# Heavy- and light-chain mutations against a helix-turn-helix protein

The site on this target is mixed. Exposed aromatic rings sit on its helices, close to acidic and basic side chains, and a short proline-containing loop lies at one edge. A binder has to cover the rings with nonpolar surface while giving the nearby charges suitable partners. The target is a helix-turn-helix protein from Paraburkholderia megapolitana, and the binder is an antibody Fv with a heavy and a light chain. All structures here were modelled, and the binding changes are a computer's predictions, not laboratory observations.

Target sequence: MSYQELISKALKGRSVNSVAKILGIPQPSLDRYVKGTQIPNYDVAFRMAEEAGVPPGEAFKMLADEAKRRKEEGQKPSFSRCSK

Starting binder, heavy and light chains: VH: DVQLQESGPSLVKPSQTLSLTCSVTGDSITSDVWSWIRKFPGNRLEYMGFVINSDNARYNPSLKSRISITRDTSKNQYYLDLNSVTTEDTATYYCANYDGAYWGQGTLVTVSA VL: DIVLTQSPATLSVTPGNSVSLSCRASQSVRKFLHWYQQKSHESPRLLIKYASQSVSGIPSRFSGSGSGTDFTLSINSVETEDFGMYFCQQVLSPLSTFGGGTKLEIK

Predicted starting complex, target first:
């Protein structure tokens, strides 16, 4: 399961605003996670996993893998645009 | 070079609260999920619970009414409190990160009158 | 509760021989299983993560296989430093569980 699949499962087709309230995070923060311009921390990732019905260990592994992938790309200093 | 170190009493009387500290060096405790695990005499390991932040911890159901795991980011420490101990709580207590890459050396806690 | 059953409880082996240690889960844990070594007076040492992934600094003679409910830790050409306890841990559920362990001892 990929980072984008985790995000999709957490949203369940609902608005970013409504899911941000459920997760207890600011809407702009969740918007950045959905766009992929920022990776959530472990606390947010755990809350997303619970909302998505995904085992937390799977979500933590996906987050670590995505962070590693971005670090390898981020040696070329730029923000990721949501074209990936 | 992440290192974990348990500290606290080695002897606790029945009915008291067992309180342990894990000191983390080489990384911020905000960068991982942190656990307490204990090993009983006879080599049985029990996962006690984990903490992500003050509002987000999960505990083994067998301990749920007696256990609290908290953290203090300013000290880079996290804590175990186990209430109402009995001799069955005698064990070596370990702090570790969630995926098991880093462990403290362990501290033996004996519960005895 | 996900119960992990390790077998055998004790395994006697002559150094240089290869062994396999078994961990069986009461329900599928997919690939979310870790293997640890613990020697006397030491902390557990992560050997294999996620059923089969290598861990930096672990000798290549250690390997893991399996998925679902049946998992194997293989040690090729056991060395004297390998004797001790071996534990499996499932990390699929929010609260993980450990197997009862296998003692690897010199024959």
């Amino acid at each position: 399961m990929s980072y984008q699949e985790l995000i999709s499962k957490a949203l369940k087709g609902r608005s970013v605003n409504s899911v941000a309230k459920i997760l207890g995070i600011p809407q702009p923060s969740l918007d950045r996670y959905v766009k992929g311009t920022q990776i959530p921390n472990y606390d947010v990732a755990f809350r997303m996993a619970e909302e998505a019905g995904v085992p937390p260990g799977e979500a933590f592994k996906m987050l670590a893998d995505e962070a590693k992938r971005r670090k390898e790309e981020g040696q070329k200093p730029s923000f990721s645009r949501c074209s990936k | 070079d992440v290192q974990l170190q348990e500290s606290g009493p080695s002897l606790v009387k029945p009915s008291q609260t067992l309180s342990l500290t894990c000191s983390v060096t080489g990384d911020s405790i905000t960068s991982d999920v942190w656990s307490w695990i204990r090993k009983f005499p006879g080599n049985r390991l029990e996962y006690m619970g984990f903490v992500i932040n003050s509002d987000n911890a999960r505990y083994n159901p067998s301990l749920k009414s007696r256990i609290s795991i908290t953290r203090d980011t300013s000290k880079n420490q996290y804590y175990l409190d186990l209430n109402s101990v009995t001799t069955e709580d005698t064990a070596t207590y370990y702090c570790a990160n969630y995926d098991g890459a880093y462990w403290g050396q362990g501290t033996l806690v004996t519960v005895s009158a | 509760d996900i119960v992990l059953t390790q077998s055998p409880a004790t395994l006697s082996v002559t150094p240089g021989n290869s062994v396999s240690l078994s961990c069986r889960a009461s329900q599928s844990v997919r690939k979310f299983l870790h293997w640890y070594q613990q020697k006397s007076h030491e902390s557990p040492r992560l050997l294999i993560k996620y059923a089969s992934q290598s861990v930096s600094g672990i000798p290549s003679r250690f390997s893991g296989s399996g998925s679902g409910t049946d998992f194997t830790l293989s040690i090729n050409s056991v060395e004297t430093e390998d004797f001790g306890m071996y534990f499996c841990q499932q990390v699929l559920s929010p609260l993980s569980t450990f197997g009862g362990g296998t003692k690897l001892e010199i024959k």

Residues are numbered sequentially along each chain. In the starting model, the heavy chain covered target Tyr42, Phe46 and Phe60, mainly through Val33, Phe50, Ile52 and Tyr98. Heavy Asn53 and Asn56 hydrogen-bonded to target Asp43, and heavy Arg58 formed a salt bridge with target Glu50. The light chain lay over target residues 55 to 61, with Arg30 paired to Glu58. In each trial below, "the parent" is the best design up to that point.

1. The first mutant carried heavy Phe50Tyr, in CDR-H2. Phe50 had packed against target Phe46. The mutation was predicted to diminish binding, so the parent stayed as it was. The model did not place Tyr50 reliably, leaving its contacts unknown. A likely reason is that the added hydroxyl suited the nonpolar surroundings of Phe46 poorly.

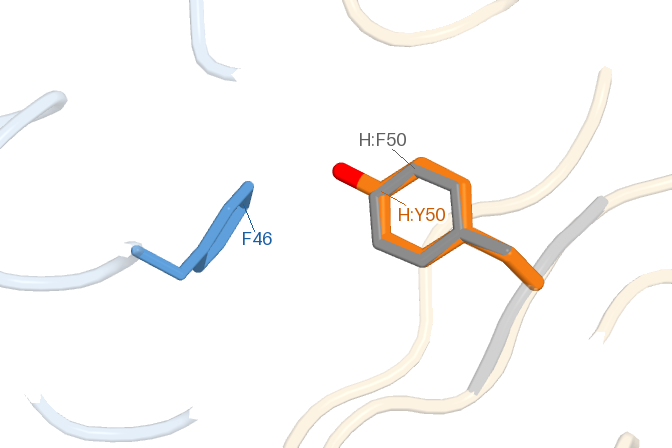
Heavy Phe50Tyr near target Phe46, with the mutant laid onto the parent's pose; the old side chain is gray, the new one orange and the target blue. Only one of the repeated predictions is pictured each time, with dashes for its possible hydrogen bonds; only those that persist from model to model count as bonds in the text.

2. Heavy Ile52Arg changed another CDR-H2 residue, one that had rested on target Tyr42, Asp43 and Phe46. This mutant underperformed the parent in silico and was not kept. Arg52 had no dependable modelled position. Asp43 might have welcomed a positive charge, but a long charged chain probably replaced Ile52 badly against the two aromatic rings.

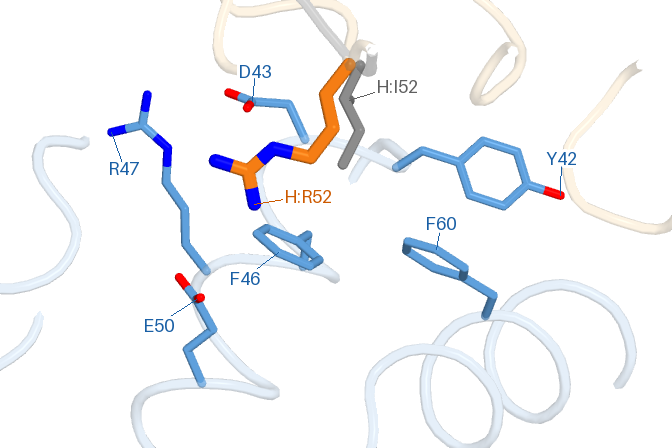
Heavy Ile52Arg laid onto the parent's pose, among target Tyr42, Asp43, Phe46, Arg47, Glu50 and Phe60.

3. Two heavy-chain mutations came together here: Asp32Gly in CDR-H1 and Ile52Thr in CDR-H2. Asp32 had made only slight contact with target Tyr42, whereas Ile52 covered Tyr42, Asp43 and Phe46. The modelled interaction got weaker, and the parent was retained. Neither new residue was placed with confidence. Thr52 offers less nonpolar surface than isoleucine, which may have contributed, but the pair cannot be separated.

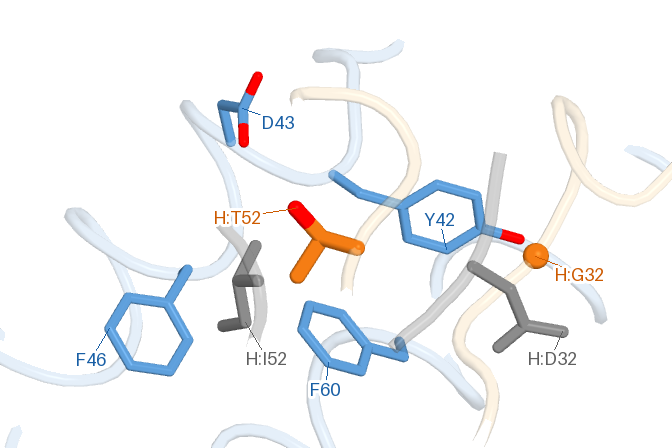
Heavy Ile52Thr and Asp32Gly, with target Tyr42, Asp43, Phe46 and Phe60.

4. Heavy Asn53Gly removed a CDR-H2 side chain that had hydrogen-bonded to target Asp43. The mutant outperformed its parent in silico and became the new parent. Gly53 kept only marginal contact with Asp43. The contacts do not explain the gain; they suggest only that the lost hydrogen bond was worth little in the prediction.

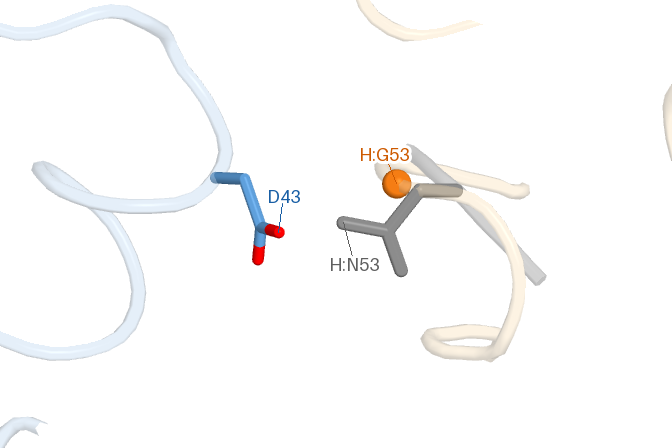
Heavy Asn53Gly beside target Asp43, with the old binder laid onto the new pose.

5. The next mutant combined heavy Asn56Arg, in CDR-H2, with light Phe32Trp, in CDR-L1. Asn56 had hydrogen-bonded to target Asp43 and packed on Phe46, while Phe32 had covered Gly57, Glu58 and Lys61. Together the mutations were predicted to diminish binding, and the parent was left unchanged. Arg56 did form a salt bridge with Asp43, though it also lay near the like charge of target Arg47. Trp32 contacted Pro55 and Glu58, the pose shifted, and light Arg30 lost its salt bridge with Glu58. That lost charge pairing may have mattered, but the trial does not show which mutation was responsible.

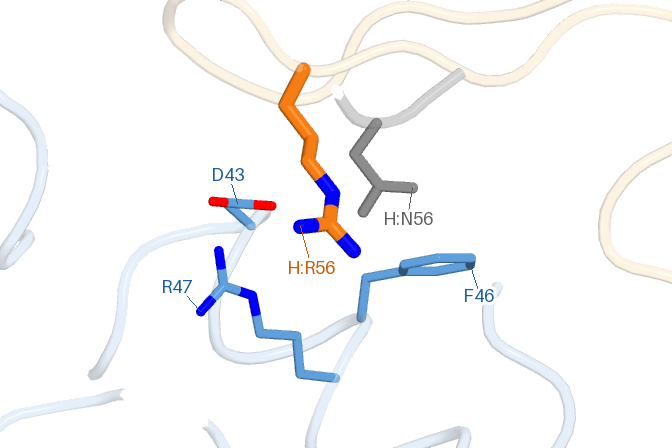
Heavy Asn56Arg, with target Asp43, Phe46 and Arg47.

6. Heavy Ser54Leu lay in CDR-H2, where Ser54 had no lasting contact with the target. Predicted binding was essentially unchanged, and the mutation was not carried forward. Leu54 gained no stable contact either, so its extra nonpolar surface apparently had nothing to cover.

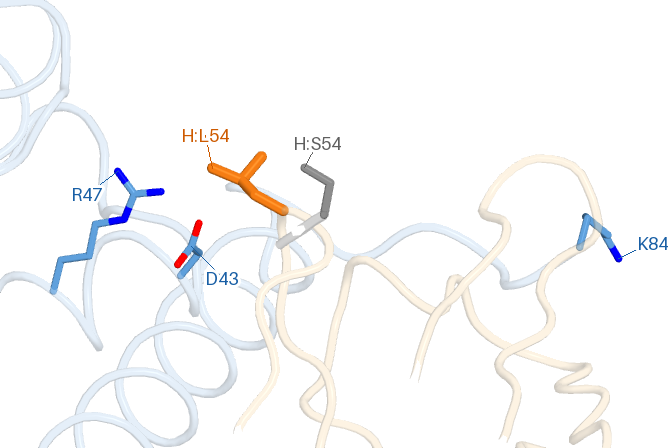
Heavy Ser54Leu, with the nearest target residues Asp43, Arg47 and Lys84.

7. Heavy Asp27Tyr altered a CDR-H1 residue that likewise had no consistent target contact. The mutant performed on a par with the parent in silico, and the parent remained in place. Tyr27 made no consistent contact of its own, which fits a position at the margin of the interface.

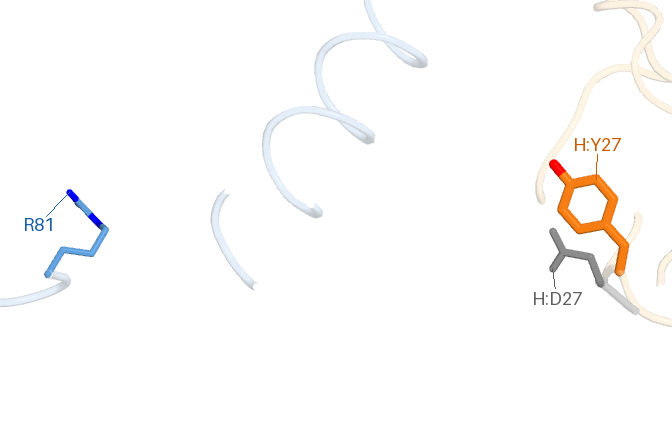
Heavy Asp27Tyr, with target Arg81 nearby.

8. Heavy Ser31Val, in CDR-H1, was joined by heavy Arg58Gln, in CDR-H2. Ser31 had only grazed target Tyr42; Arg58 had packed on Phe46 and paired with Glu50. The double mutant's modelled interaction was weaker, and neither mutation was retained. Val31 still made only slight contact with Tyr42. Gln58 kept its contact with Phe46 but, being uncharged, could not replace the salt bridge with Glu50. That loss is a plausible cause, though the two mutations were not tested apart.

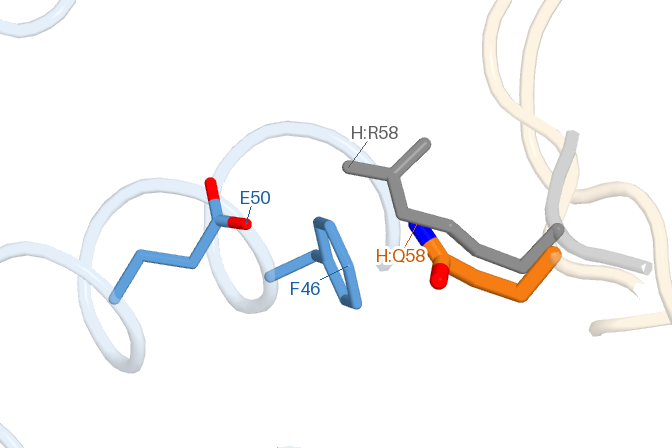
Heavy Arg58Gln, with target Phe46 and Glu50.

9. Heavy Phe50Leu and light Phe32Tyr were tried together. The first residue had packed on target Phe46, the second on Gly57, Glu58 and Lys61. This mutant underperformed by a large margin in silico, and the parent was kept. Neither replacement had a trustworthy position in the model. Leucine removes an aromatic ring and tyrosine adds a polar group, but this trial cannot divide the loss between them.

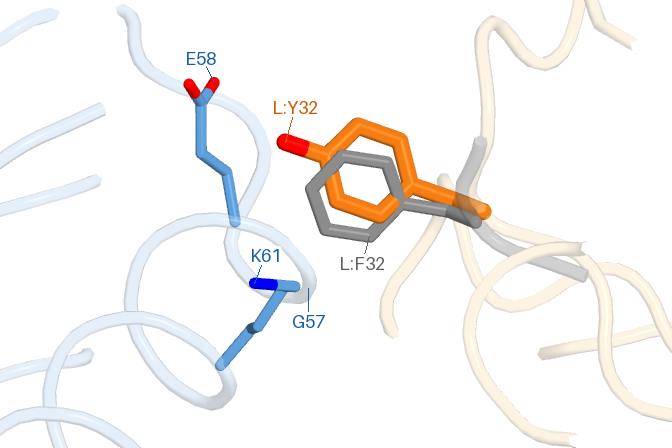
Light Phe32Tyr laid onto the parent's pose, with target Gly57, Glu58 and Lys61.

10. Heavy Arg58Tyr returned to the residue that packed on target Phe46 and formed a salt bridge with Glu50. The mutation was predicted to diminish binding, so Arg58 was kept. The model adopted a different pose, with Tyr58 against Tyr42. An aromatic contact had replaced a charged one, and tyrosine cannot form the salt bridge that arginine made, which probably counted against it.

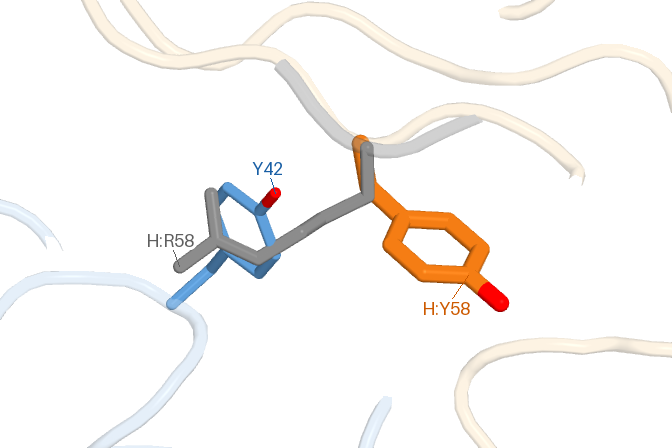
Heavy Arg58Tyr near target Tyr42, with the old binder laid onto the new pose.

11. Light Phe32Asp replaced the CDR-L1 ring that covered target Gly57, Glu58 and Lys61. The modelled interaction became much weaker, and the parent stood. No reliable placement emerged for Asp32. The mutation removed the ring's nonpolar surface and introduced a negative charge near Glu58, both likely drawbacks despite the presence of Lys61.

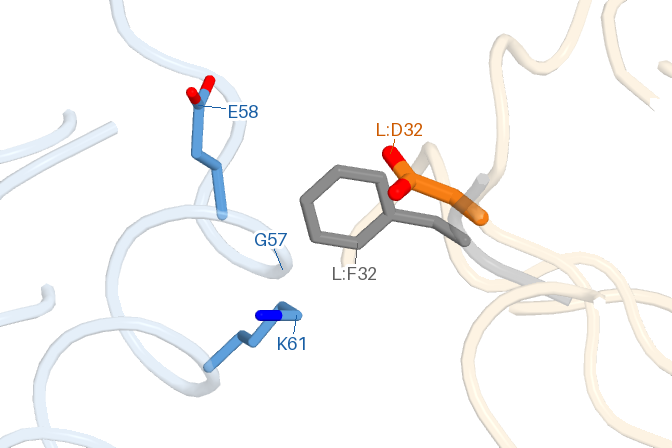
Light Phe32Asp laid onto the parent's pose, with target Gly57, Glu58 and Lys61.

12. Heavy Asn56Phe exchanged the residue that hydrogen-bonded to target Asp43 and packed on Phe46. Predicted binding fell sharply, and Asn56 was retained. The position of Phe56 was too uncertain to interpret. Phenylalanine might have suited Phe46, but its side chain cannot hydrogen-bond or pair with the charge on Asp43, a probable weakness here.

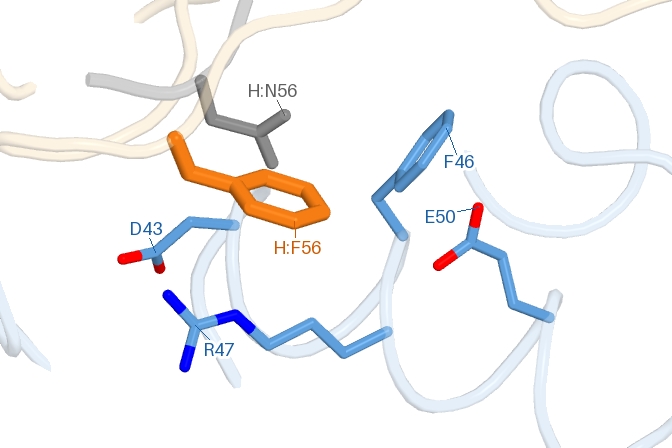
Heavy Asn56Phe, with target Asp43, Phe46, Arg47 and Glu50.

13. Heavy Asn56Arg appeared again, this time with light Arg30Lys in CDR-L1. Asn56 had its contacts with target Asp43 and Phe46, and Arg30 had a salt bridge with Glu58. The pair was predicted to boost binding and became the new parent. Arg56 formed a salt bridge with Asp43 and packed on Phe46 and Arg47, although it remained close to Arg47's like charge. Lys30 preserved the salt bridge with Glu58 and also packed on it. Charge pairing at both ends of the interface may have helped, but the share of each mutation is unknown.

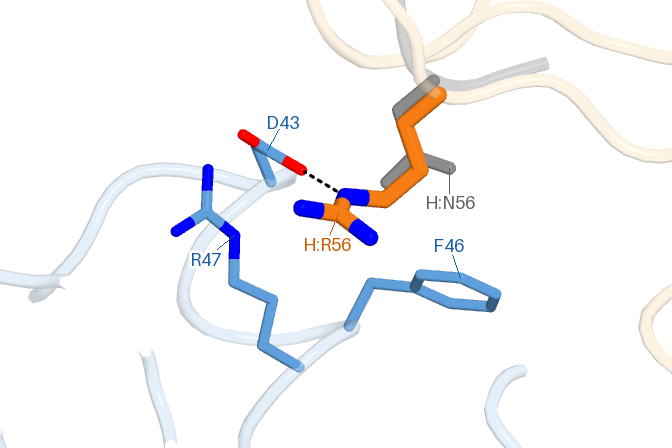
Heavy Asn56Arg, with target Asp43, Phe46 and Arg47.

14. Light Val91Ala shortened a CDR-L3 side chain that only brushed target Gly57. The mutant underperformed in silico and was set aside. Ala91 had the same slight contact, while heavy Ile52 no longer packed on Phe60. The smaller side chain may have disturbed the fit indirectly, but the contacts give no firm explanation.

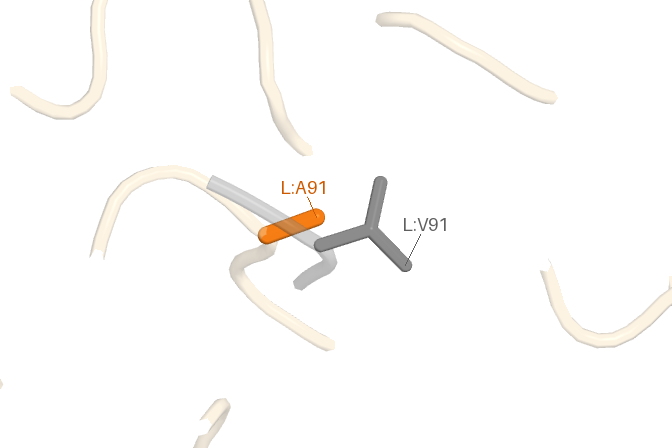
Light Val91Ala, where no target residue is close enough to be drawn.

15. Light Ser93Gly changed a CDR-L3 residue without a steady target contact. The modelled interaction got stronger, and this mutant became the parent. Gly93 made a marginal contact with target Pro56. Glycine's small size may have allowed a closer fit, but so slight a contact does not account for the gain.

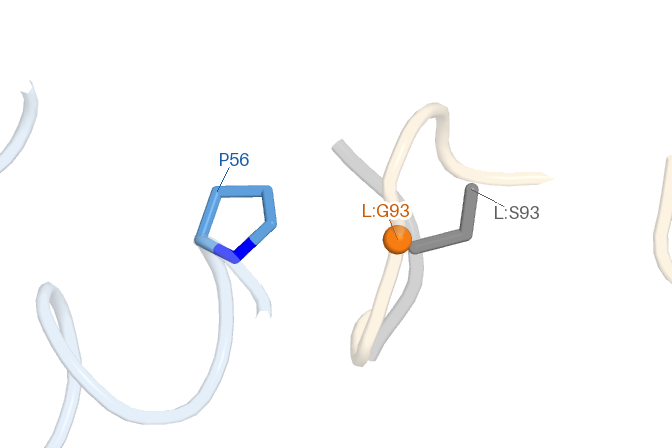
Light Ser93Gly near target Pro56.

16. Light Phe32Tyr was tested alone, in place of the ring over target Gly57, Glu58 and Lys61. It was predicted to diminish binding greatly, and the parent was kept. Tyr32 moved onto Pro55 and Glu58. Heavy Arg56 gained packing on Asp43, but light Lys30 no longer packed on Glu58, and light Leu92 lost both its packing there and a backbone-to-backbone hydrogen bond with Gly57. Tyrosine adds only a hydroxyl to phenylalanine, so that polar group was probably poorly accommodated.

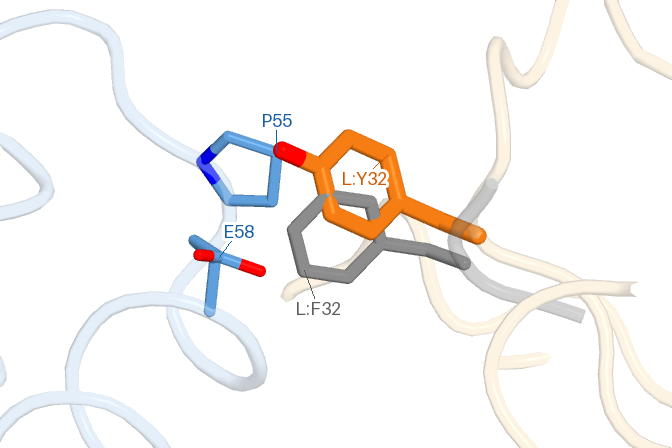
Light Phe32Tyr near target Pro55 and Glu58, with the old binder laid onto the new pose.

The best design overall was the mutant from trial 15. It combined heavy Asn53Gly and Asn56Arg with light Arg30Lys and Ser93Gly, and its predicted binding was far better than that of the starting design. Confidence in its modelled interface was moderate.

Final binder, heavy and light chains: VH: DVQLQESGPSLVKPSQTLSLTCSVTGDSITSDVWSWIRKFPGNRLEYMGFVIGSDRARYNPSLKSRISITRDTSKNQYYLDLNSVTTEDTATYYCANYDGAYWGQGTLVTVSA VL: DIVLTQSPATLSVTPGNSVSLSCRASQSVKKFLHWYQQKSHESPRLLIKYASQSVSGIPSRFSGSGSGTDFTLSINSVETEDFGMYFCQQVLGPLSTFGGGTKLEIK

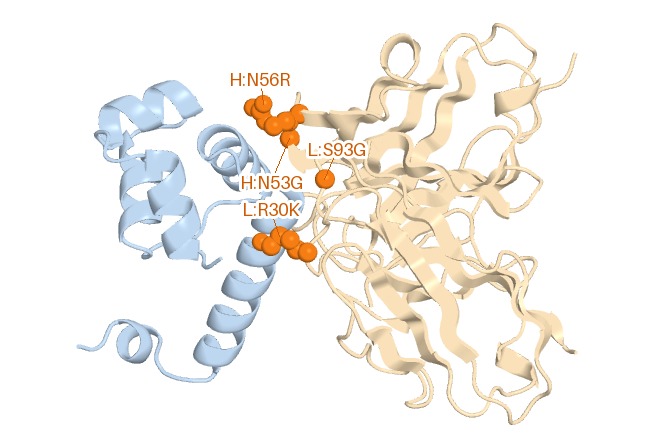
The whole final complex, with the target pale blue, the binder pale orange and the side chains that differ from the start shown as orange spheres.

## What this target wants from a binder

The predictions favor a nonpolar heavy-chain center. Phe50 and Ile52 cover target Phe46 and its neighbors, and no replacement tried at either position helped. Tyrosine at 50 and arginine at 52 did worse alone; leucine at 50 and threonine at 52 were tested only alongside other mutations.

Around that center, charge should match charge. Heavy Arg58 is best kept opposite Glu50, since both variants lacking its positive charge were predicted to be weaker, one of them in a double mutant. Heavy Arg56 can pair with Asp43, but its benefit appeared only together with light Lys30, and the same arginine failed beside light Trp32. Phenylalanine at heavy 56 is one to avoid.

On the light chain, the predictions favor phenylalanine at 32 over Gly57, Glu58 and Lys61. Tyrosine and aspartate each brought large predicted losses alone, while tryptophan was tried only in a losing pair. A basic residue at light 30 suits Glu58, and valine is preferable to alanine at 91.

Glycine was favored at heavy 53 and light 93, for reasons the contacts leave open. Adding bulk at heavy 27 or 54, which do not reach the target steadily, offered no predicted gain.